Q: What chemical problem does this site pose for a binder?

A: The target, a NUDIX domain-containing protein from Actinomycetes, offers strands that mix greasy and acidic side chains, beside a loop with exposed backbone. A binder has to cover the hydrophobic surface without leaving polar groups stranded. All structures and outcomes here are computed, and none is measured in an assay.

Q: We begin with a 91-residue minibinder.

Target sequence: MTITHTTVAGRAVIRYDDRLLLVTDGGYWYTPGGRLEPGETLPECVAREVQEETGTEVTIGDIVAVSEYLDPETGEHKVECFFSAELTAAPDAIGTWHDTGGPVTSVGLFDAAQLAGMTVHPAWITRTLTDGAPDPGPIYLSSDRIEDRHEP

Starting binder: MTPEERRERFRAILDALGDQFENIDSETFAAVLAYLGAYFRIASISVRRPDGTVIEDLDAEELQRALAEEPEAFDIIFTDDDGEEFVLHRR

Computed backbone of the complex, before any changes:
Amino acid sequence: MTITHTTVAGRAVIRYDDRLLLVTDGGYWYTPGGRLEPGETLPECVAREVQEETGTEVTIGDIVAVSEYLDPETGEHKVECFFSAELTAAPDAIGTWHDTGGPVTSVGLFDAAQLAGMTVHPAWITRTLTDGAPDPGPIYLSSDRIEDRHEP
Amino acid sequence: MTPEERRERFRAILDALGDQFENIDSETFAAVLAYLGAYFRIASISVRRPDGTVIEDLDAEELQRALAEEPEAFDIIFTDDDGEEFVLHRR
């Protein structure tokens, strides 16, 4: 095994009015989040990344999933902790947002019908919207398949 | 994934979590370890105190309580279904 570095990241499953708030850097839509930094808790990390990437504030709830990402060619290895989250108000910045610290170029709020025609990562995220009340059991997902293309 | 690859990934994850221990609340940490344990085929979890005392076969609630309430450093010992041990050093 050629793991070169393992990092911990927080991500948000952000719900508002039966929709999910997602971000993109132009290729596919994904959950807001990023690497845990020194001096912050995971909920603080998630809230910070959401503000940076979307310009919104959220209430951070419980952890709902953990996933592992490993790129076998580069050895990049991530453990991503997903938290439930709720927007507190209708977001103002839907469509365009400039993430001065990262790659995000757009923010979107999507219902289940819109999500069905999109490439969304992680793929399981759409089940949280369409199933009603989430299953309280943990979901562990491995991303050891490169072709699933999970980006930060 | 081969058993050796699984064990190497688990060790790397434990190291990364240990480095971030002070930045993760006990409830979240216990949840993360429970998720990882199920995926990585962990059969048992034990806690070893500095004096050598071992509390064996913790469930998730007992682990969360230990993380929240123990005043001193301790080790968390994970044993997989093949008997391989992995140690997370909690400070």
């Amino acid at each position: 095994m050629t793991i070169t570095h393992t990092t911990v990241a927080g991500r948000a499953v952000i719900r508002y009015d039966d929709r999910l708030l997602l971000v993109t850097d132009g290729g596919y839509w994904y959950t807001p989040g990023g690497r845990l930094e020194p001096g912050e808790t995971l909920p603080e990390c998630v809230a910070r990344e959401v503000q940076e990437e979307t310009g919104t504030e959220v209430t951070i709830g419980d952890i709902v999933a953990v996933s592992e990402y490993l790129d076998p060619e580069t050895g990049e290895h991530k453990v991503e902790c997903f938290f439930s989250a709720e927007l507190t108000a209708a977001p103002d910045a839907i469509g365009t947002w400039h993430d001065t610290g990262g790659p995000v170029t757009s923010v979107g709020l999507f219902d289940a019908a819109q999500l069905a025609g999109m490439t969304v990562h992680p793929a399981w995220i759409t089940r949280t919207l369409t199933d009603g009340a989430p299953d309280p059991g943990p979901i562990y997902l491995s991303s050891d398949r490169i072709e699933d293309r999970h980006e930060p | 994934m081969t058993p050796e690859e699984r064990r190497e990934r688990f060790r790397a994850i434990l190291d990364a979590l240990g480095d971030q221990f002070e930045n993760i609340d006990s409830e979240t940490f216990a949840a993360v370890l429970a998720y990882l344990g199920a995926y990585f085929r962990i059969a048992s979890i034990s806690v070893r105190r500095p004096d050598g005392t071992v509390i064996e076969d913790l469930d998730a609630e007992e682990l969360q309580r230990a993380l929240a309430e123990e005043p001193e450093a301790f080790d968390i010992i994970f044993t997989d279904d093949d008997g391989e041990e992995f140690v997370l050093h909690r400070r």

Does the mutant with E5M, R9I and Q20K improve binding?

A: No, a large regression is predicted. In the binder's first helix, Glu5 touches target Met1, Gln20 touches target Leu36, and Arg9 forms salt bridges with target Glu68 and Asp144. Losing those bridges may matter, but the mutant cannot be placed reliably and no replacement is isolated.

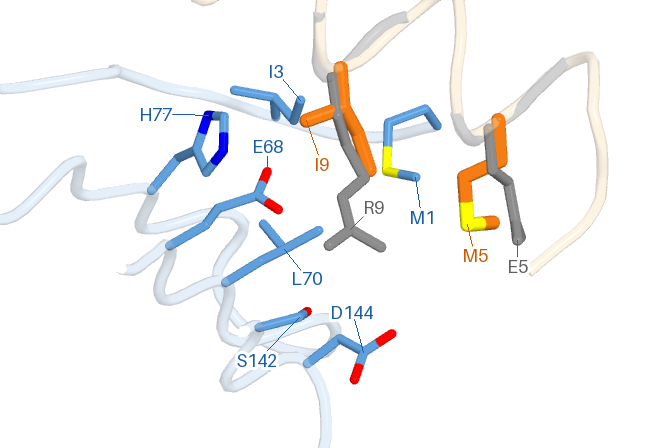
R9I and E5M are overlaid on the parent pose near target Met1, Glu68 and Asp144, with old side chains gray, new ones orange and target residues blue. Here and below, any dashes link polar atoms that lie close in one sampled model; some don't hold up in repeat predictions, and the text doesn't count them.

Q: How should R9L, I13V and L36F affect complex formation?

A: It is predicted to be strongly disfavoured. The binder again gives up Arg9's charge, shortens Ile13 against target Glu68, His77 and Val79, and enlarges its own Leu36 against target Tyr140. With no dependable pose, the cause stays open.

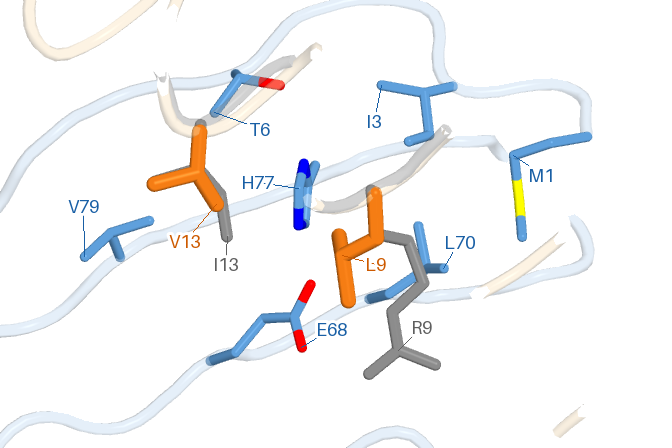
R9L and I13V are overlaid on the parent pose near target Glu68, His77 and Val79.

Q: What does N23Q do to binding?

A: It enhances predicted binding. Asn23, in the first helix, only grazes the target's stretch from Leu36 to Leu42. Gln23 rests against Leu36 and Glu40, hydrogen-bonds to the backbone of Glu37 and Glu40, and makes a backbone-to-backbone bond with Leu42. The extra methylene plausibly brings the amide within reach. Binder Gln20 also gains a hydrogen bond to target Leu36's backbone. N23Q joins the parent sequence.

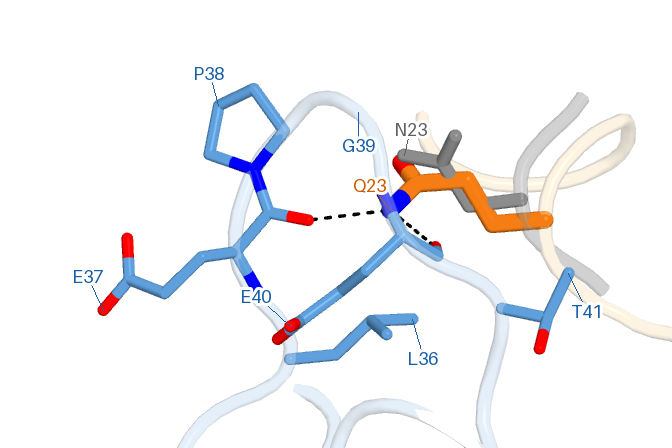
N23Q is shown beside target Leu36, Glu37 and Glu40.

Q: With R9K, does the binder hold on any differently?

A: Yes, it is predicted to lose hold badly. Arg9 lies against target Ile3 and His77 and pairs with Glu68, while the mutant has no trustworthy placement. Lysine keeps the charge, so arginine's reach or shape may matter in this parent sequence.

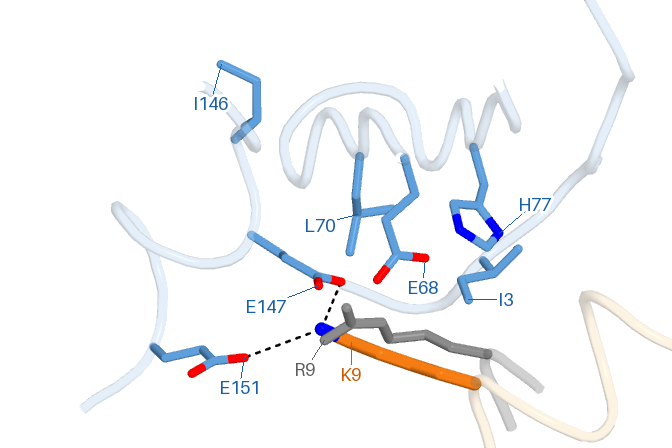
R9K is shown near target Ile3, Glu68 and His77.

Q: Does Y35M raise, lower or preserve binding?

A: It roughly preserves predicted binding. Tyr35, in the second helix, touches target Val66 and Ile139, whereas Met35 lies along Ile63 through Val66. One hydrophobic contact surface seems to substitute for another. The parent sequence keeps tyrosine.

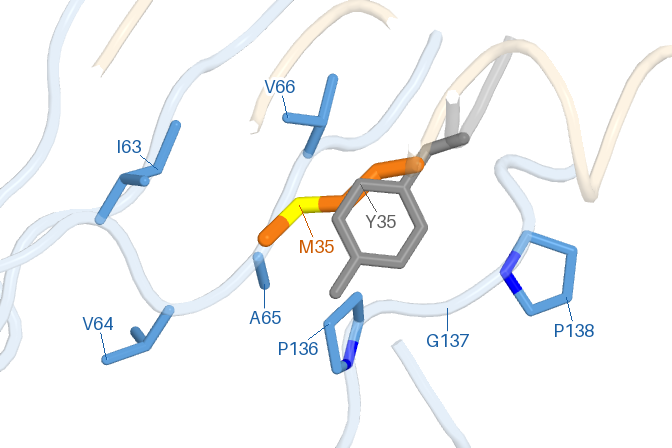
Y35M is shown beside target Ile63, Val64, Ala65 and Val66.

Q: Would you expect Y39R to destabilise the complex?

A: No, the complex is predicted to be stabilised. Tyr39, in the second helix, leans on target Tyr140. Arg39 instead forms a salt bridge with target Glu68, which binder Arg9 releases. Binder Thr28 and Ala31 also meet target Ile63, so the gain may reflect both charge pairing and better seating of this helix. Y39R is carried forward.

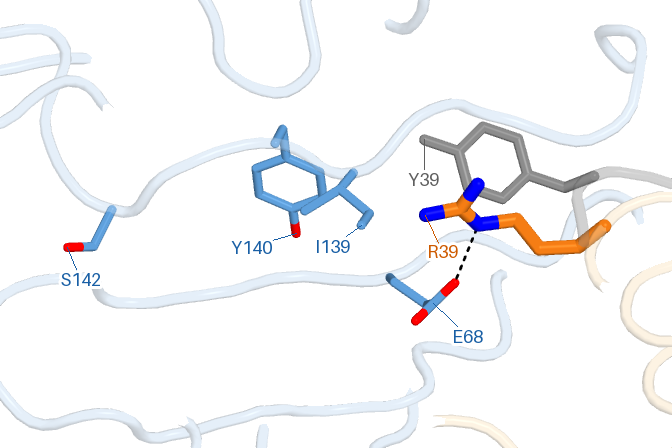
Y39R is shown near target Glu68 and Tyr140.

Q: Is Q20V an improvement?

A: No, the prediction is a large regression. Gln20 touches target Leu36 and hydrogen-bonds to its backbone, which a valine side chain cannot do. That loss may hurt in this setting, though the mutant's pose is too uncertain to tell.

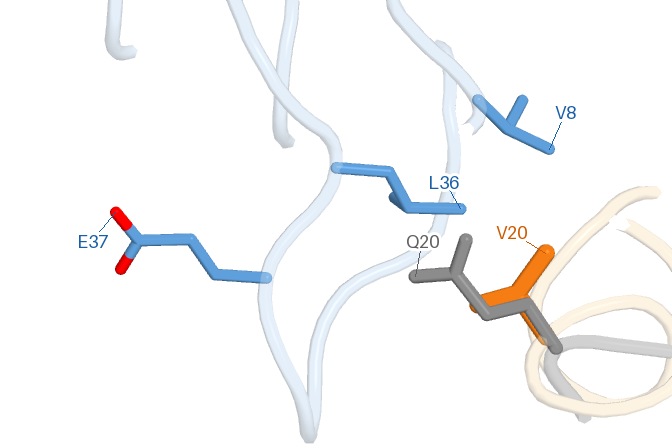
Q20V is overlaid on the parent pose near target Val8, Leu36 and Glu37.

Q: What is the outlook for complex formation with R9I, Q20V and E27K?

A: It is predicted to be favoured. Ile9 keeps contact with target Ile3 but leaves His77, and Val20 nestles against target Val8 and Leu36. In the second helix, Glu27 scarcely reaches target Ile63, whereas Lys27 forms a salt bridge with target Asp62.

The new bridge may offset the lost hydrogen bond, and Arg9 may be dispensable now that Arg39 serves Glu68. Neither idea is tested separately, but Q20V fares poorly alone, so context matters. All three enter the parent sequence.

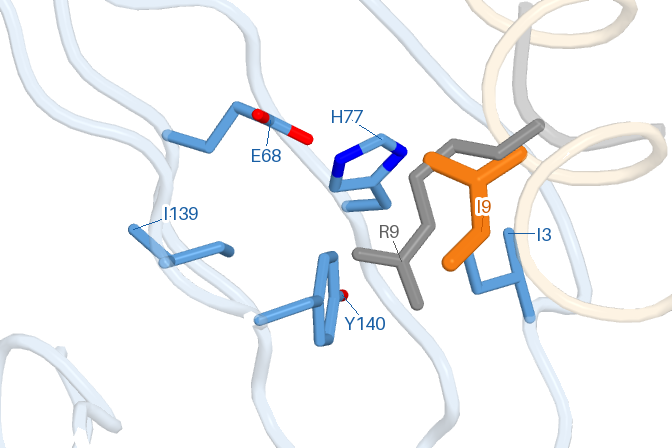
R9I is shown near target Ile3, Glu68 and His77.

Q: What do A12R, I13P and A31E do to binding?

A: They severely impair predicted binding. Ala12 hardly meets target Thr6, while Arg12 reaches target Ile3, which binder Ile9 loses. Pro13 retains target His77 but drops Val79, and Glu31 replaces alanine against target Ile63. Proline may distort the first helix, and a carboxylate suits a greasy neighbour poorly, but their effects cannot be separated.

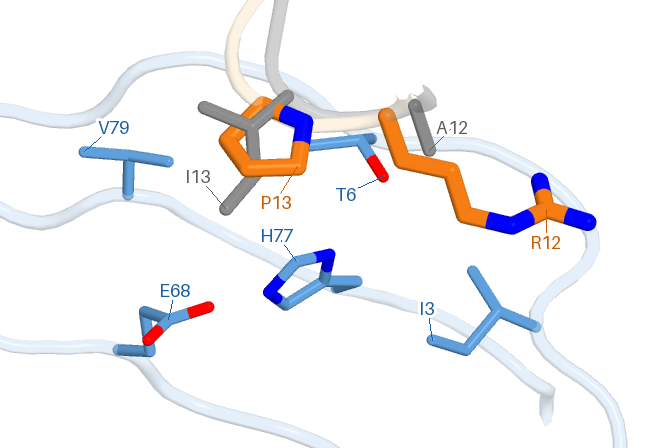
I13P and A12R are shown near target Ile3, His77 and Val79.

Q: Does the binder's grip change with V20I, K27Y and T28P?

A: Yes, it is predicted to weaken greatly, leaving no credible pose. The mutant enlarges Val20, removes the charge paired with target Asp62, and puts proline where helical Thr28 meets target Ile63 and Cys81. Any of these could contribute.

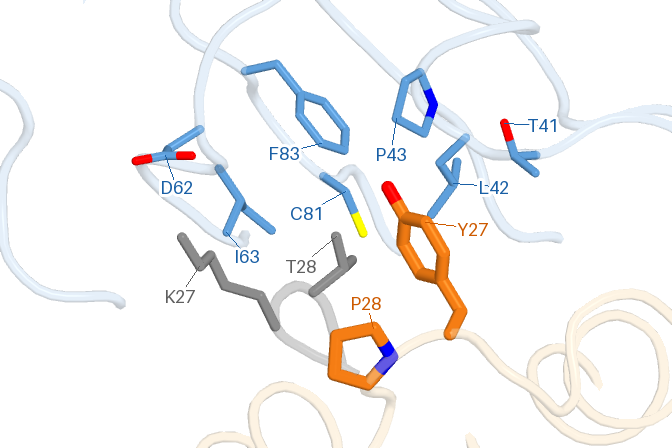
T28P and K27Y are overlaid on the parent pose near target Asp62, Ile63 and Cys81.

Q: Consider I9Y, V20L and Q23V. Which way does binding move?

A: Sharply down in the prediction, with the placement unresolved. Larger side chains replace those facing target Ile3, Val8 and Leu36, and Val23 lacks the amide that bonds to the target's loop. Crowding or lost hydrogen bonds could be responsible.

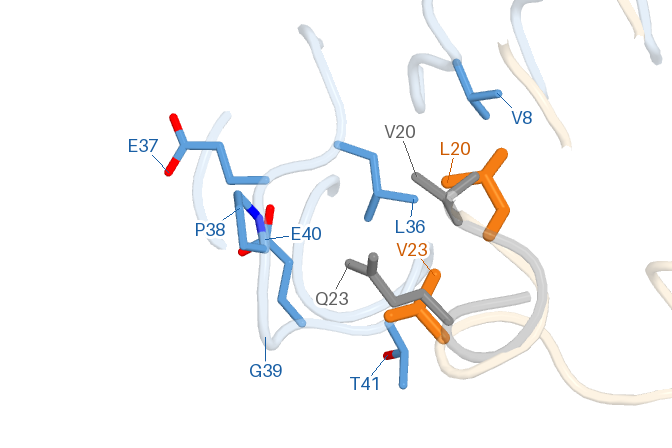
Q23V and V20L are overlaid on the parent pose near target Val8, Leu36, Glu37 and Glu40.

Q: Would D25F destabilise the complex?

A: Yes, it is predicted to do so markedly, and no firm pose emerges. Asp25, in the loop between the binder's helices, only brushes target Pro43, so its contacts do not explain the result.

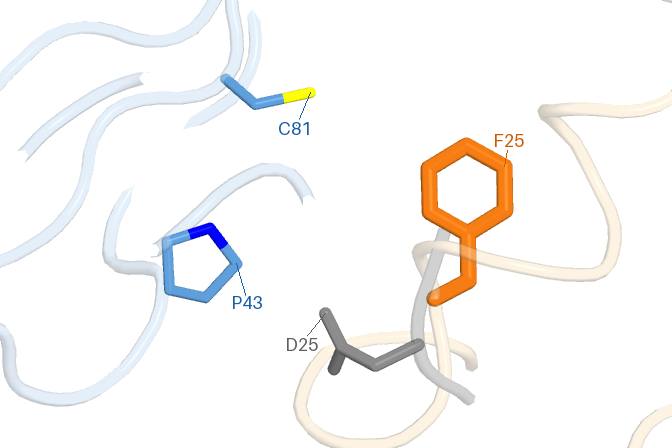
D25F is overlaid on the parent pose near target Pro43 and Cys81.

Q: Does V32R represent an improvement?

A: No, a large regression is predicted. Val32, in the second helix, sits at the fringe of target Val66 and Cys81. A long, charged side chain probably suits that nonpolar patch badly, although no reliable pose confirms this.

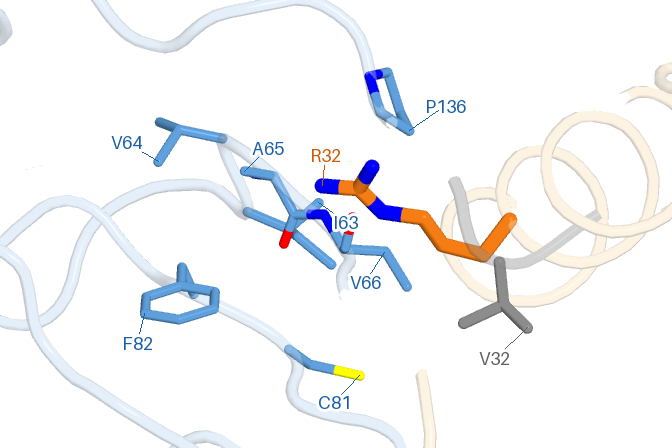
V32R is overlaid on the parent pose near target Val66 and Cys81.

Q: How does complex formation respond to A31L?

A: It is predicted to be heavily disfavoured. Leu31 touches target Ile63 as alanine does, but binder Thr28 loses target Ile63 and Cys81, and binder Tyr35 loses target Ser67. The added bulk seems to prop the helix away.

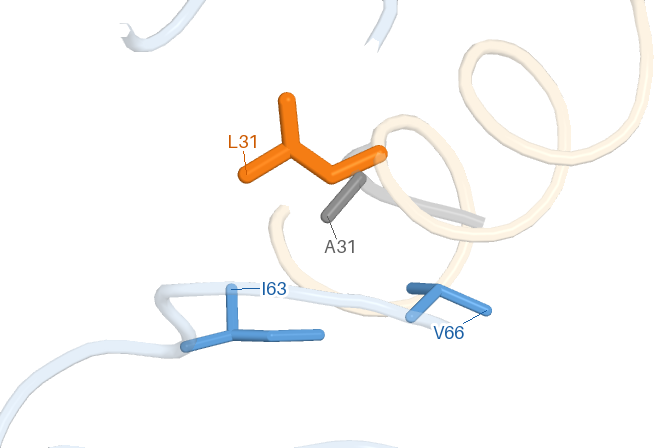
A31L is shown beside target Ile63 and Val66.

Q: And what is the effect of I9A, A12S and K27Y?

A: They greatly impair predicted binding, and the pose becomes uncertain. The mutant trims the side chain against target Ile3, adds a hydroxyl near target Thr6, and removes target Asp62's charged partner. Both Tyr27 mutants fare poorly, but each carries other replacements.

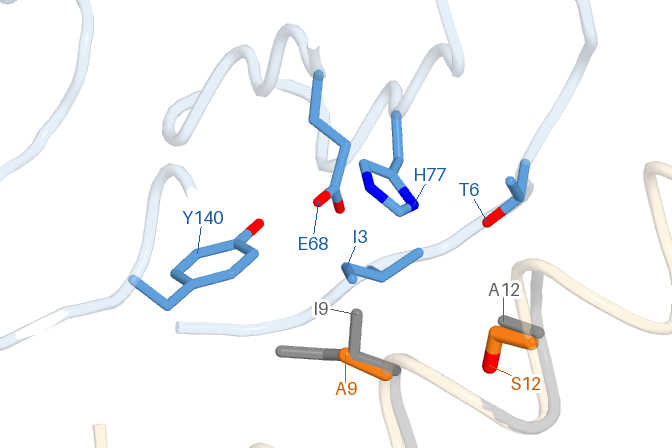
I9A and A12S are overlaid on the parent pose near target Ile3 and Thr6.

Q: Which design comes out best overall?

A: The one carrying R9I, Q20V, N23Q, E27K and Y39R. It is predicted to bind far better than the start, with a confidently modelled interface.

Final binder: MTPEERREIFRAILDALGDVFEQIDSKTFAAVLAYLGARFRIASISVRRPDGTVIEDLDAEELQRALAEEPEAFDIIFTDDDGEEFVLHRR

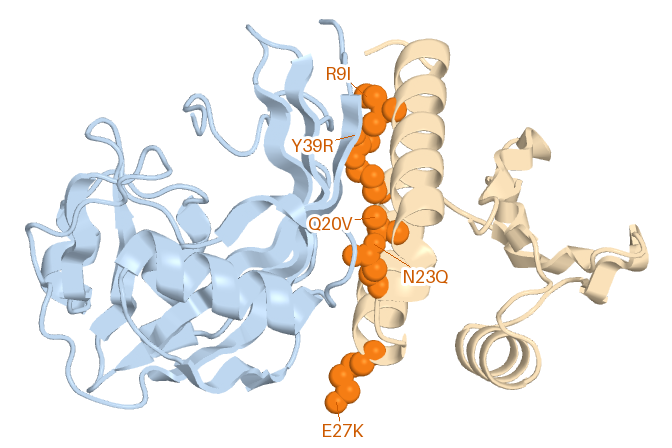
The final complex is shown with the target pale blue, the binder pale orange and side chains that differ from the start as orange spheres.

Q: So what does this target want from a binder?

A: The predictions favour glutamine at binder position 23 for the target's loop backbone and arginine at 39 for target Glu68, each supported by a single replacement. Lys27 pairs with target Asp62, though its benefit appears only together with Ile9 and Val20.

Hydrophobic binder residues cover much of the rest: Ile9 meets target Ile3, Ile13 meets His77 and Val79, Val20 meets Val8 and Leu36, and Ile24 meets Leu42. Compact Thr28 and Ala31 sit against target Ile63. Position 35 accepts methionine in an earlier parent sequence, though the retained tyrosine ends up hydrogen-bonded to target Glu68.

The predictions argue against bulk at 31, arginine at 32, phenylalanine at 25 and valine at 20 on its own. Less directly, they also disfavour proline in either contacting helix.